Fitting a nanobody to a Flavobacterium DUF2007 protein

The site on this target, a DUF2007 domain-containing protein from Flavobacterium, poses a problem of mixed chemistry: a helix exposes greasy side chains with charged ones on either side. A binder has to cover the first kind while accommodating the second. All structures here are predicted, and every verdict on binding is computed from them rather than measured.

Target: MGLMKVFSGDEILAIALKTKLEEAGIETLMRNNNQSAIVLGTGGSIAVEIFIDESKYGKADPIITDFKMNL

Starting nanobody: QVQLQESGGGLVQAGGSLRLSCAASGYISSIDAMGWYRQAPGKEREFVAAIFRRGRTYYADSVKGRFTISRDNAKNTVYLQMNSLKPEDTAVYYCAALDIYYGGMRYWGQGTQVTVSS

Predicted complex (target, then binder):
Amino acid sequence: MGLMKVFSGDEILAIALKTKLEEAGIETLMRNNNQSAIVLGTGGSIAVEIFIDESKYGKADPIITDFKMNL
Amino acid sequence: QVQLQESGGGLVQAGGSLRLSCAASGYISSIDAMGWYRQAPGKEREFVAAIFRRGRTYYADSVKGRFTISRDNAKNTVYLQMNSLKPEDTAVYYCAALDIYYGGMRYWGQGTQVTVSS
């Protein structure tokens, strides 16, 4: 299986990234890693993960980079 | 600390419309995104819509074309315009705010009931 993880974090962020990737024709798999995680103070939680086919990474990388830069 | 207060819920007939409001107060300069979730009886809380600081919007597939999220920056308020309502939209609607700058904090409002009757 040639899946690779390209994101982990808050569900709102994951939905936004998933949308951008799928608009570019890249299929995504969205997985909830820890539904009960609670962010207290300075810590982040790994609540939602996004995976893509690793063969699509070249197309996905600039999209992911732009997403992170324009948050 | 951020506080969120929803308003605008109520009873509406199928096919009708409602507009929800969520006013943010406190340390609001740190909020990167705001949005709406909903929870129907016996179901998990689910994403509905979000709007980011720079104005980009995202929607759950089940509400695309019927719901519109918008923001009034002067009032620090986010709105959810809900059109063509269905009984399946019946739920408690919760406002959410996300602050990724200070460690990834998510804030919740108290919720407002929306009931869509046939």

Numbering runs sequentially along each chain, without an antibody scheme. The target's helix presents I12, L13, I15 and A16, flanked by D10, E11 and K20. The binder's framework Y37 hydrogen-bonds to target E11, and its F47 rests against I15. Substitutions are always in the binder, and each design is compared with the incumbent, the best so far.

Design 1 makes F52->L, Y58->R and L98->N. In CDR2, F52 covers target I12, L13 and A16, and Y58 meets A16 and T19; in CDR3, L98 touches target D10 and L13. Is predicted binding tighter or weaker?

Result: Far weaker, with no reliable placement on the target. Stripping two rings and a leucine from the hydrophobic contact probably costs too much.

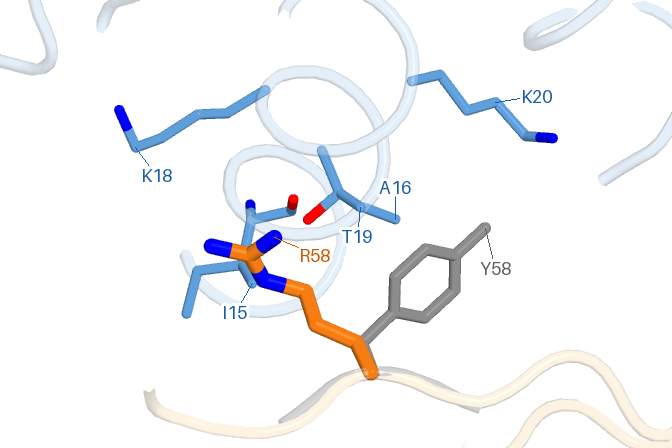
Y58->R, laid onto the incumbent's pose near target A16 and T19, with the old side chain gray, the new one orange and target residues blue. In every panel, a dashed line is a polar contact in that particular model; the text follows the consensus of the predictions, so the two can differ.

Design 2 makes A50->V and G104->Y. A50 in CDR2 grazes target I12, while G104 in CDR3 has no lasting contact. How does modelled recognition change?

Result: It worsens. V50 presses against target I12 and Y104 reaches L13, but the binder shifts position. The added bulk may disturb the original fit.

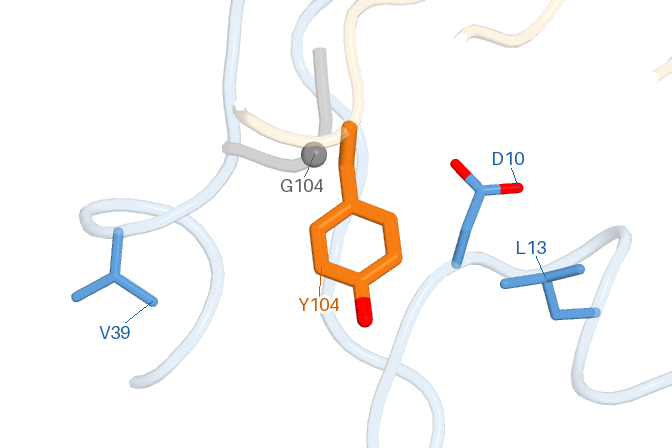
G104->Y beside target D10, L13 and V39.

Design 3 makes R54->H and L98->F. R54 in CDR2 brushes target N70 and L71, and L98 sits against D10 and L13. Does the predicted complex become less stable?

Result: Yes, much less, and its arrangement is uncertain. A rigid ring may not fit the leucine's space, though the histidine could contribute.

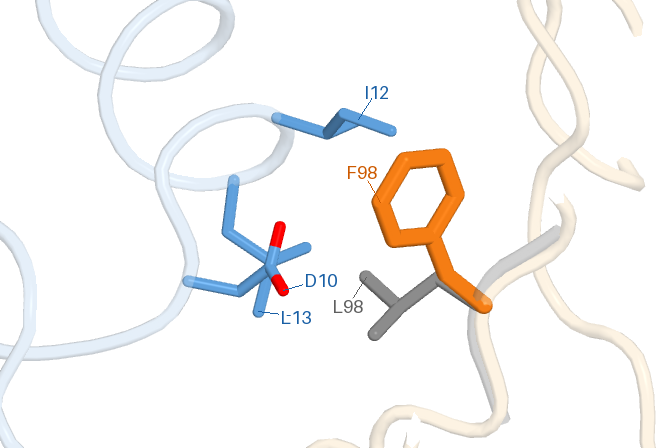
L98->F, laid onto the incumbent's pose by target D10, I12 and L13.

Design 4 makes Y58->V and R106->F. Y58 lies over target A16 and T19; R106 in CDR3 forms a salt bridge with target D10 and touches I12. Is this a predicted gain, loss or wash?

Result: A loss, without a dependable pose. Valine has less reach than tyrosine and phenylalanine cannot pair with a carboxylate, so either could be responsible.

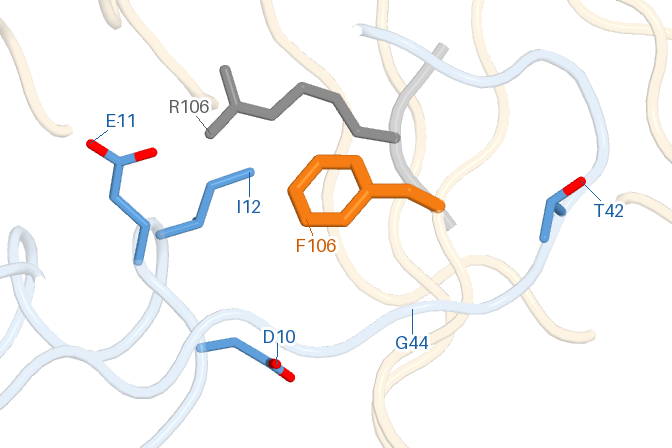
R106->F near target D10, E11 and I12.

Design 5 makes R56->Y, L98->K and G103->T. R56 in CDR2 is near the like charge of target K20, L98 contacts D10 and L13, and G103 in CDR3 has no regular partner. What happens to predicted affinity?

Result: It falls sharply, and no convincing complex emerges. Any relief from repulsion may be outweighed by losing the leucine beside target L13.

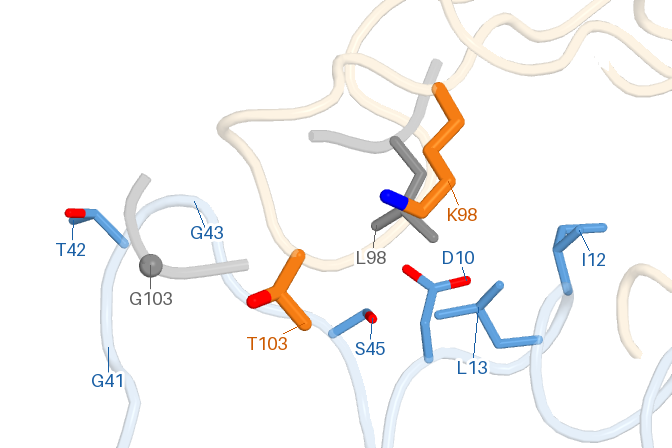
L98->K and G103->T, with target D10, L13 and G41 to G43.

Design 6 makes R54->K, L98->G and Y102->N. R54 skims target N70 and L71, L98 meets D10 and L13, and Y102 in CDR3 holds no steady contact. Is the change predicted to favour binding?

Result: No, it is strongly unfavourable, leaving the pose unresolved. Glycine at 98 probably leaves a gap and loosens the loop.

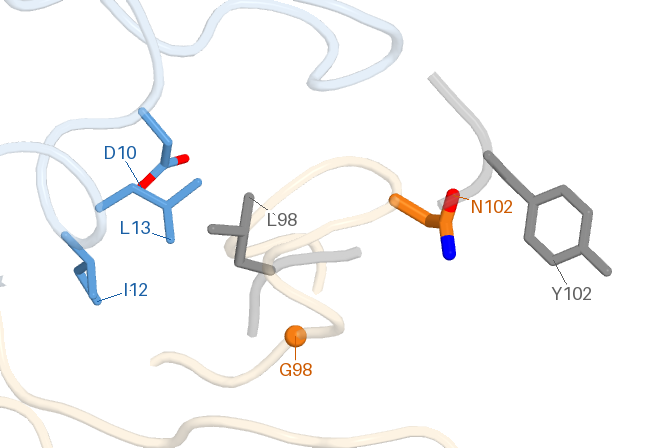
L98->G and Y102->N, with target D10, I12 and L13.

Design 7 makes F52->Y, L98->V and G103->L. F52 and L98 share target L13, while G103 lacks a consistent contact. Should we expect tighter or weaker binding?

Result: Weaker, and the binder cannot be placed with confidence. A hydroxyl near the greasy patch, a shorter side chain at 98 or a stiffer loop could each explain it.

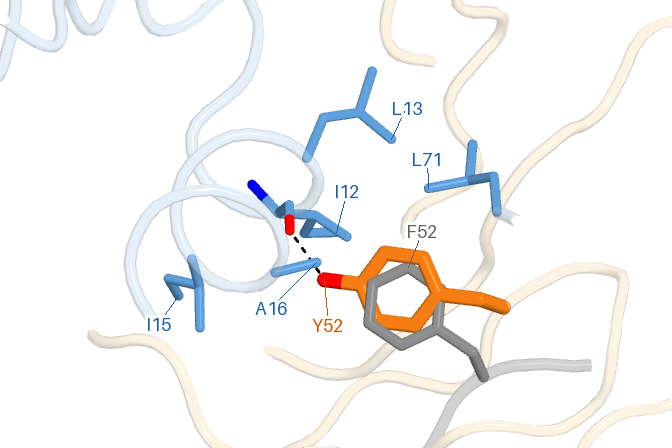
F52->Y beside target I12, L13 and A16.

Design 8 makes I28->T, I100->V and G104->N. I100 in CDR3 lies against target L13 and L71; neither I28 in CDR1 nor G104 engages the target steadily. How does modelled recognition respond?

Result: It improves, and this design becomes the incumbent. V100 keeps both contacts, while T28 and N104 gain none. Binder R54 settles against target L71, and R106 leaves I12. These contacts do not clearly explain the gain.

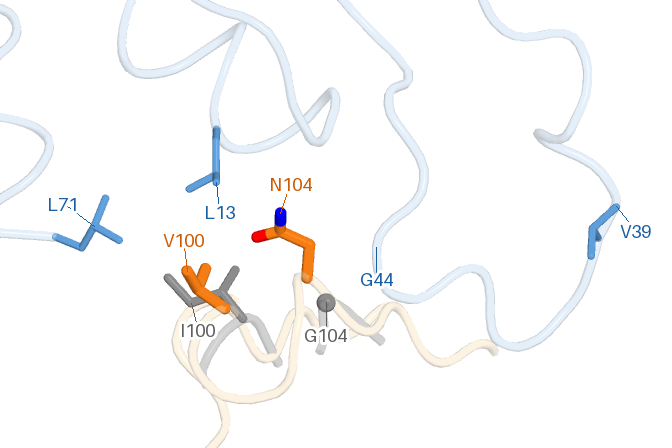
I100->V and G104->N, with target L13, V39 and L71.

Design 9 makes R54->V, L98->F and V100->I. R54 now touches target L71, L98 meets D10 and L13, and V100 spans L13 and L71. Is the predicted association destabilised?

Result: Yes, severely, with no trustworthy pose. Isoleucine at 100 was compatible with the starting complex, so suspicion falls on the other two substitutions, including the ring already tried at 98.

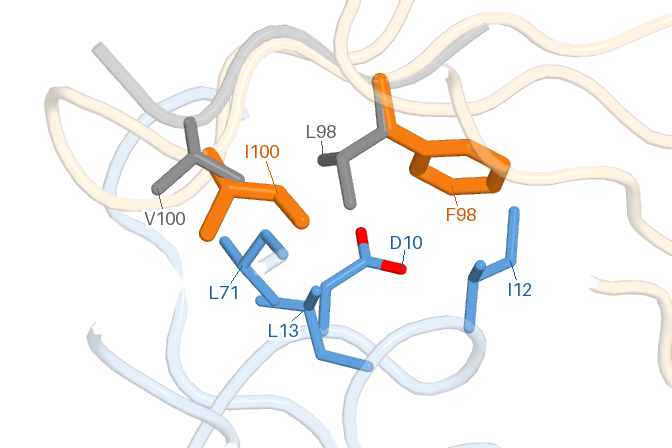
V100->I and L98->F, laid onto the incumbent's pose near target D10, L13 and L71.

Design 10 makes Y58->H, V100->Y and N104->L. Y58 covers target A16 and T19, V100 touches L13 and L71, and N104 has no fixed partner. Does the prediction show a gain, a loss or a wash?

Result: A large loss, and the docking is uncertain. Histidine offers less nonpolar surface, and tyrosine may crowd a place that suits valine or isoleucine.

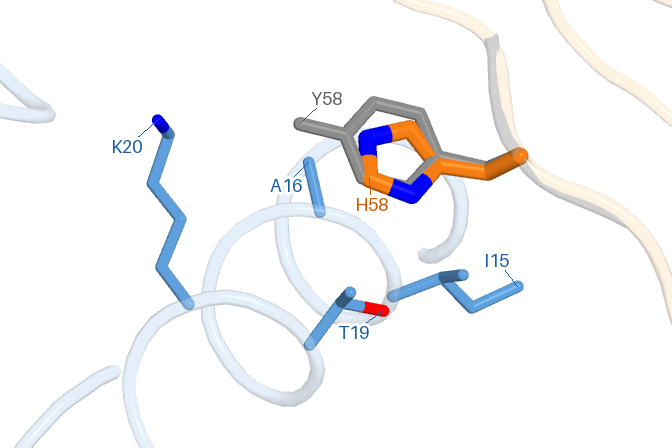
Y58->H, laid onto the incumbent's pose near target A16 and T19.

Design 11 makes F52->V and R106->K. F52 rests on target I12, L13 and A16, and R106 pairs with D10. Where does predicted affinity go?

Result: It holds about steady, so the incumbent stays. V52 loses the ring's contacts, while K106 keeps the salt bridge and also nestles against target D10. Binder R54 gains a hydrogen bond to target N70, and V100 leaves L71. Gains and losses may cancel, but the ring appears dispensable here.

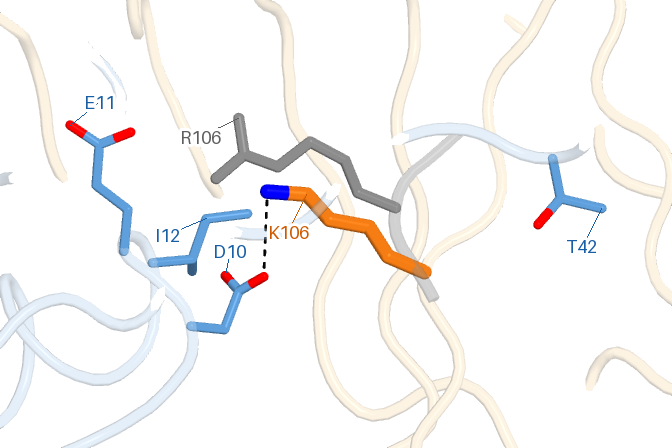
R106->K near target D10, E11 and I12.

Design 12 makes R56->D and R106->K. In the incumbent, R56 is close to target K20 and also forms a salt bridge with E23; R106 pairs with D10. Is this favourable for predicted binding?

Result: Yes, and both substitutions carry forward. D56 forms a salt bridge with target K20. K106 pairs with and lies against D10, adding a backbone-to-backbone hydrogen bond to target G43, while binder R54 leaves L71. Turning repulsion into attraction plausibly helps, but the lysine may share the credit.

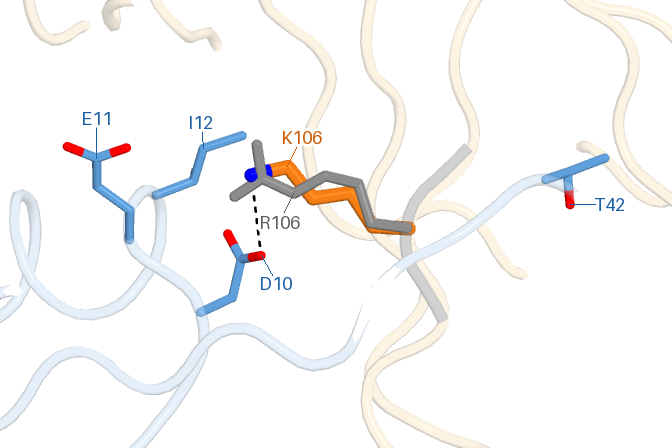
R106->K with target D10, I12 and T42.

Design 13 makes R54->G and N104->E. R54 now touches and hydrogen-bonds to target N70, while N104 makes no sustained contact. Is the modelled hold tighter or weaker?

Result: About equal, and the incumbent stays. G54 loses the contact, while E104 hydrogen-bonds to the backbone of target D10 and touches L13. One contact may compensate for the other, or neither may matter much.

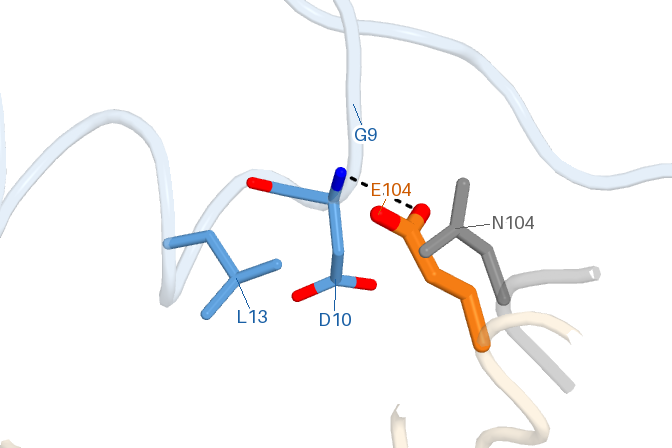
N104->E beside target G9, D10 and L13.

Design 14 makes A50->E and L98->V. A50 is at the edge of contact with target I12, and L98 adjoins D10 and L13. What becomes of predicted recognition?

Result: It worsens greatly, with no credible pose. Burying a carboxylate beside isoleucine is probably costly, and valine may fall short of the leucine's reach.

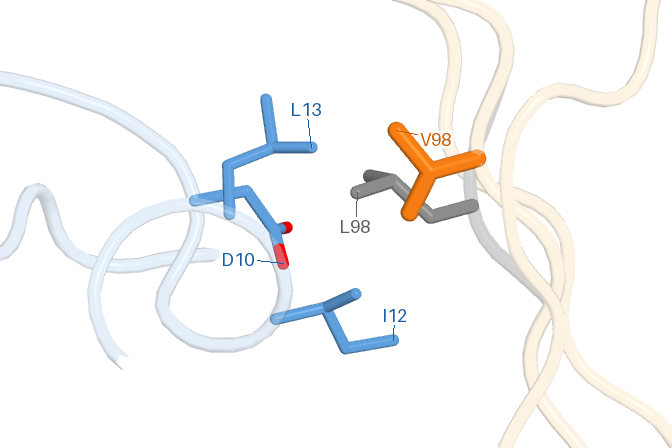
L98->V near target D10, I12 and L13.

Design 15 makes F52->W and R54->A. F52 now covers target I12, L13, A16 and L71, and R54 hydrogen-bonds to N70. Does the computed complex lose stability?

Result: Yes, it does. W52 meets the same four residues and binder L98 gains target I12, but A54 loses N70 and binder D56 loses its bridge to K20. The larger ring may not repay those polar losses.

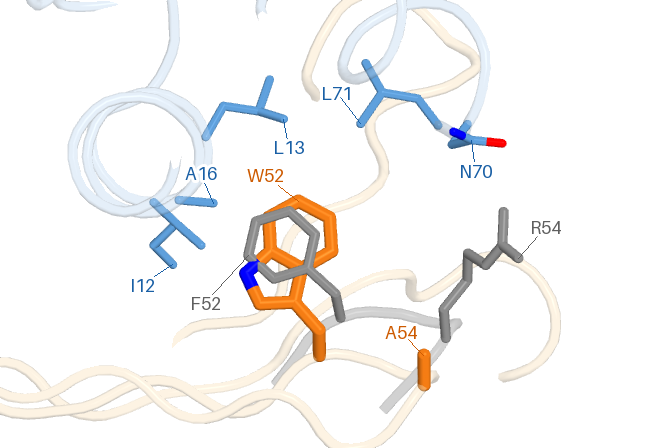
F52->W and R54->A, with target I12, L13, A16, N70 and L71.

Design 16 makes Y58->W and Y107->E. Y58 sits on target A16 and T19, and Y107 in CDR3 only grazes target T42. Would you predict a gain, a loss or a wash?

Result: A large loss, with no settled placement. Tryptophan may be too broad for this part of the helix, or the new charge may disturb CDR3.

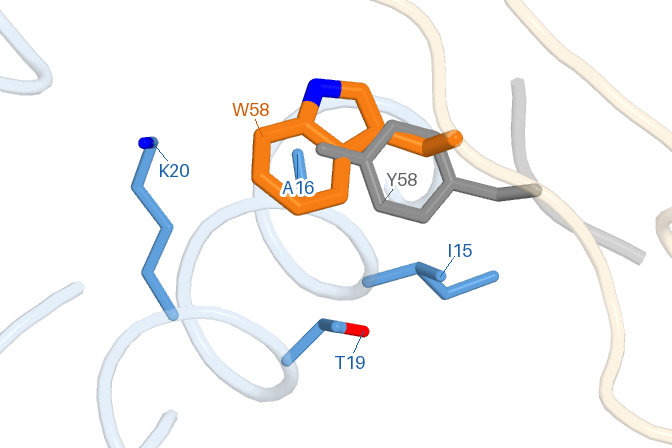
Y58->W beside target I15, A16 and T19.

Design 17 makes S30->G and D32->T, both in CDR1. S30 has no persistent contact, and D32 just brushes target L71. How does predicted affinity change?

Result: It rises, and both substitutions are kept. T32 rests against target L71, while G30 gains no contact. Threonine's methyl group probably suits leucine better than a carboxylate does, though glycine may also help the loop. Binder D56 loses its bridge to target K20, so that pairing seems optional.

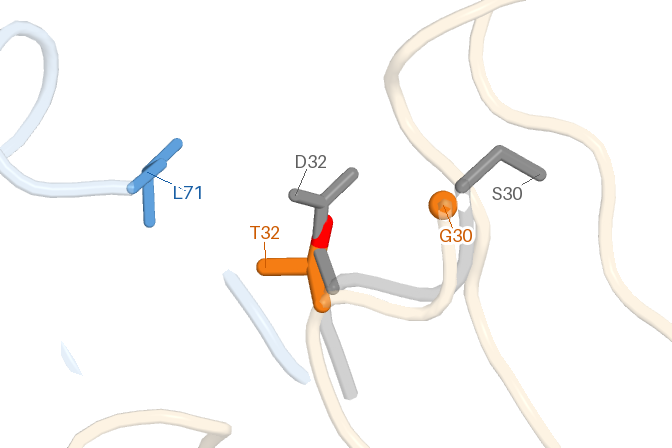
D32->T and S30->G, with target L71.

Design 17 is the best overall, with a confidently modelled interface and a prediction far better than the start's. It carries I28->T, S30->G, D32->T, R56->D, I100->V, G104->N and R106->K.

Final nanobody: QVQLQESGGGLVQAGGSLRLSCAASGYTSGITAMGWYRQAPGKEREFVAAIFRRGDTYYADSVKGRFTISRDNAKNTVYLQMNSLKPEDTAVYYCAALDVYYGNMKYWGQGTQVTVSS

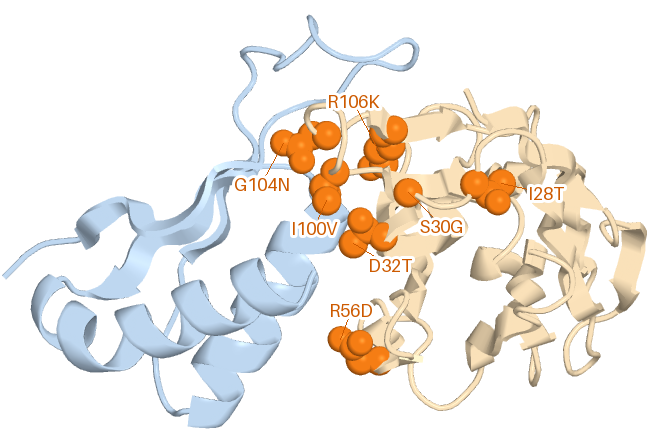
The whole final complex, with the target pale blue, the binder pale orange and side chains that differ from the start as orange spheres.

The predictions favour a close-fitting nonpolar cover for target I12, L13, I15 and A16, supplied by binder Y37, F47, A50, F52, Y58, L98 and V100. Keep leucine at 98 and tyrosine at 58: every design replacing either fares worse, although always with other substitutions present. Positions 50 and 100 seem to prefer modest nonpolar side chains, while 52 can shrink to valine, at least alongside K106.

Around that cover, the predictions favour a positive charge at binder 106 for target D10, the hydrogen bond from Y37 to target E11, and a small, uncharged side chain at 32 against target L71. Aspartate at 56 appears to suit the neighbourhood of target K20 even without a lasting salt bridge, and the bond from R54 to target N70 looks replaceable. They argue against extra bulk or buried charge over the hydrophobic patch, since designs that add either fare worse, even when they make more contacts.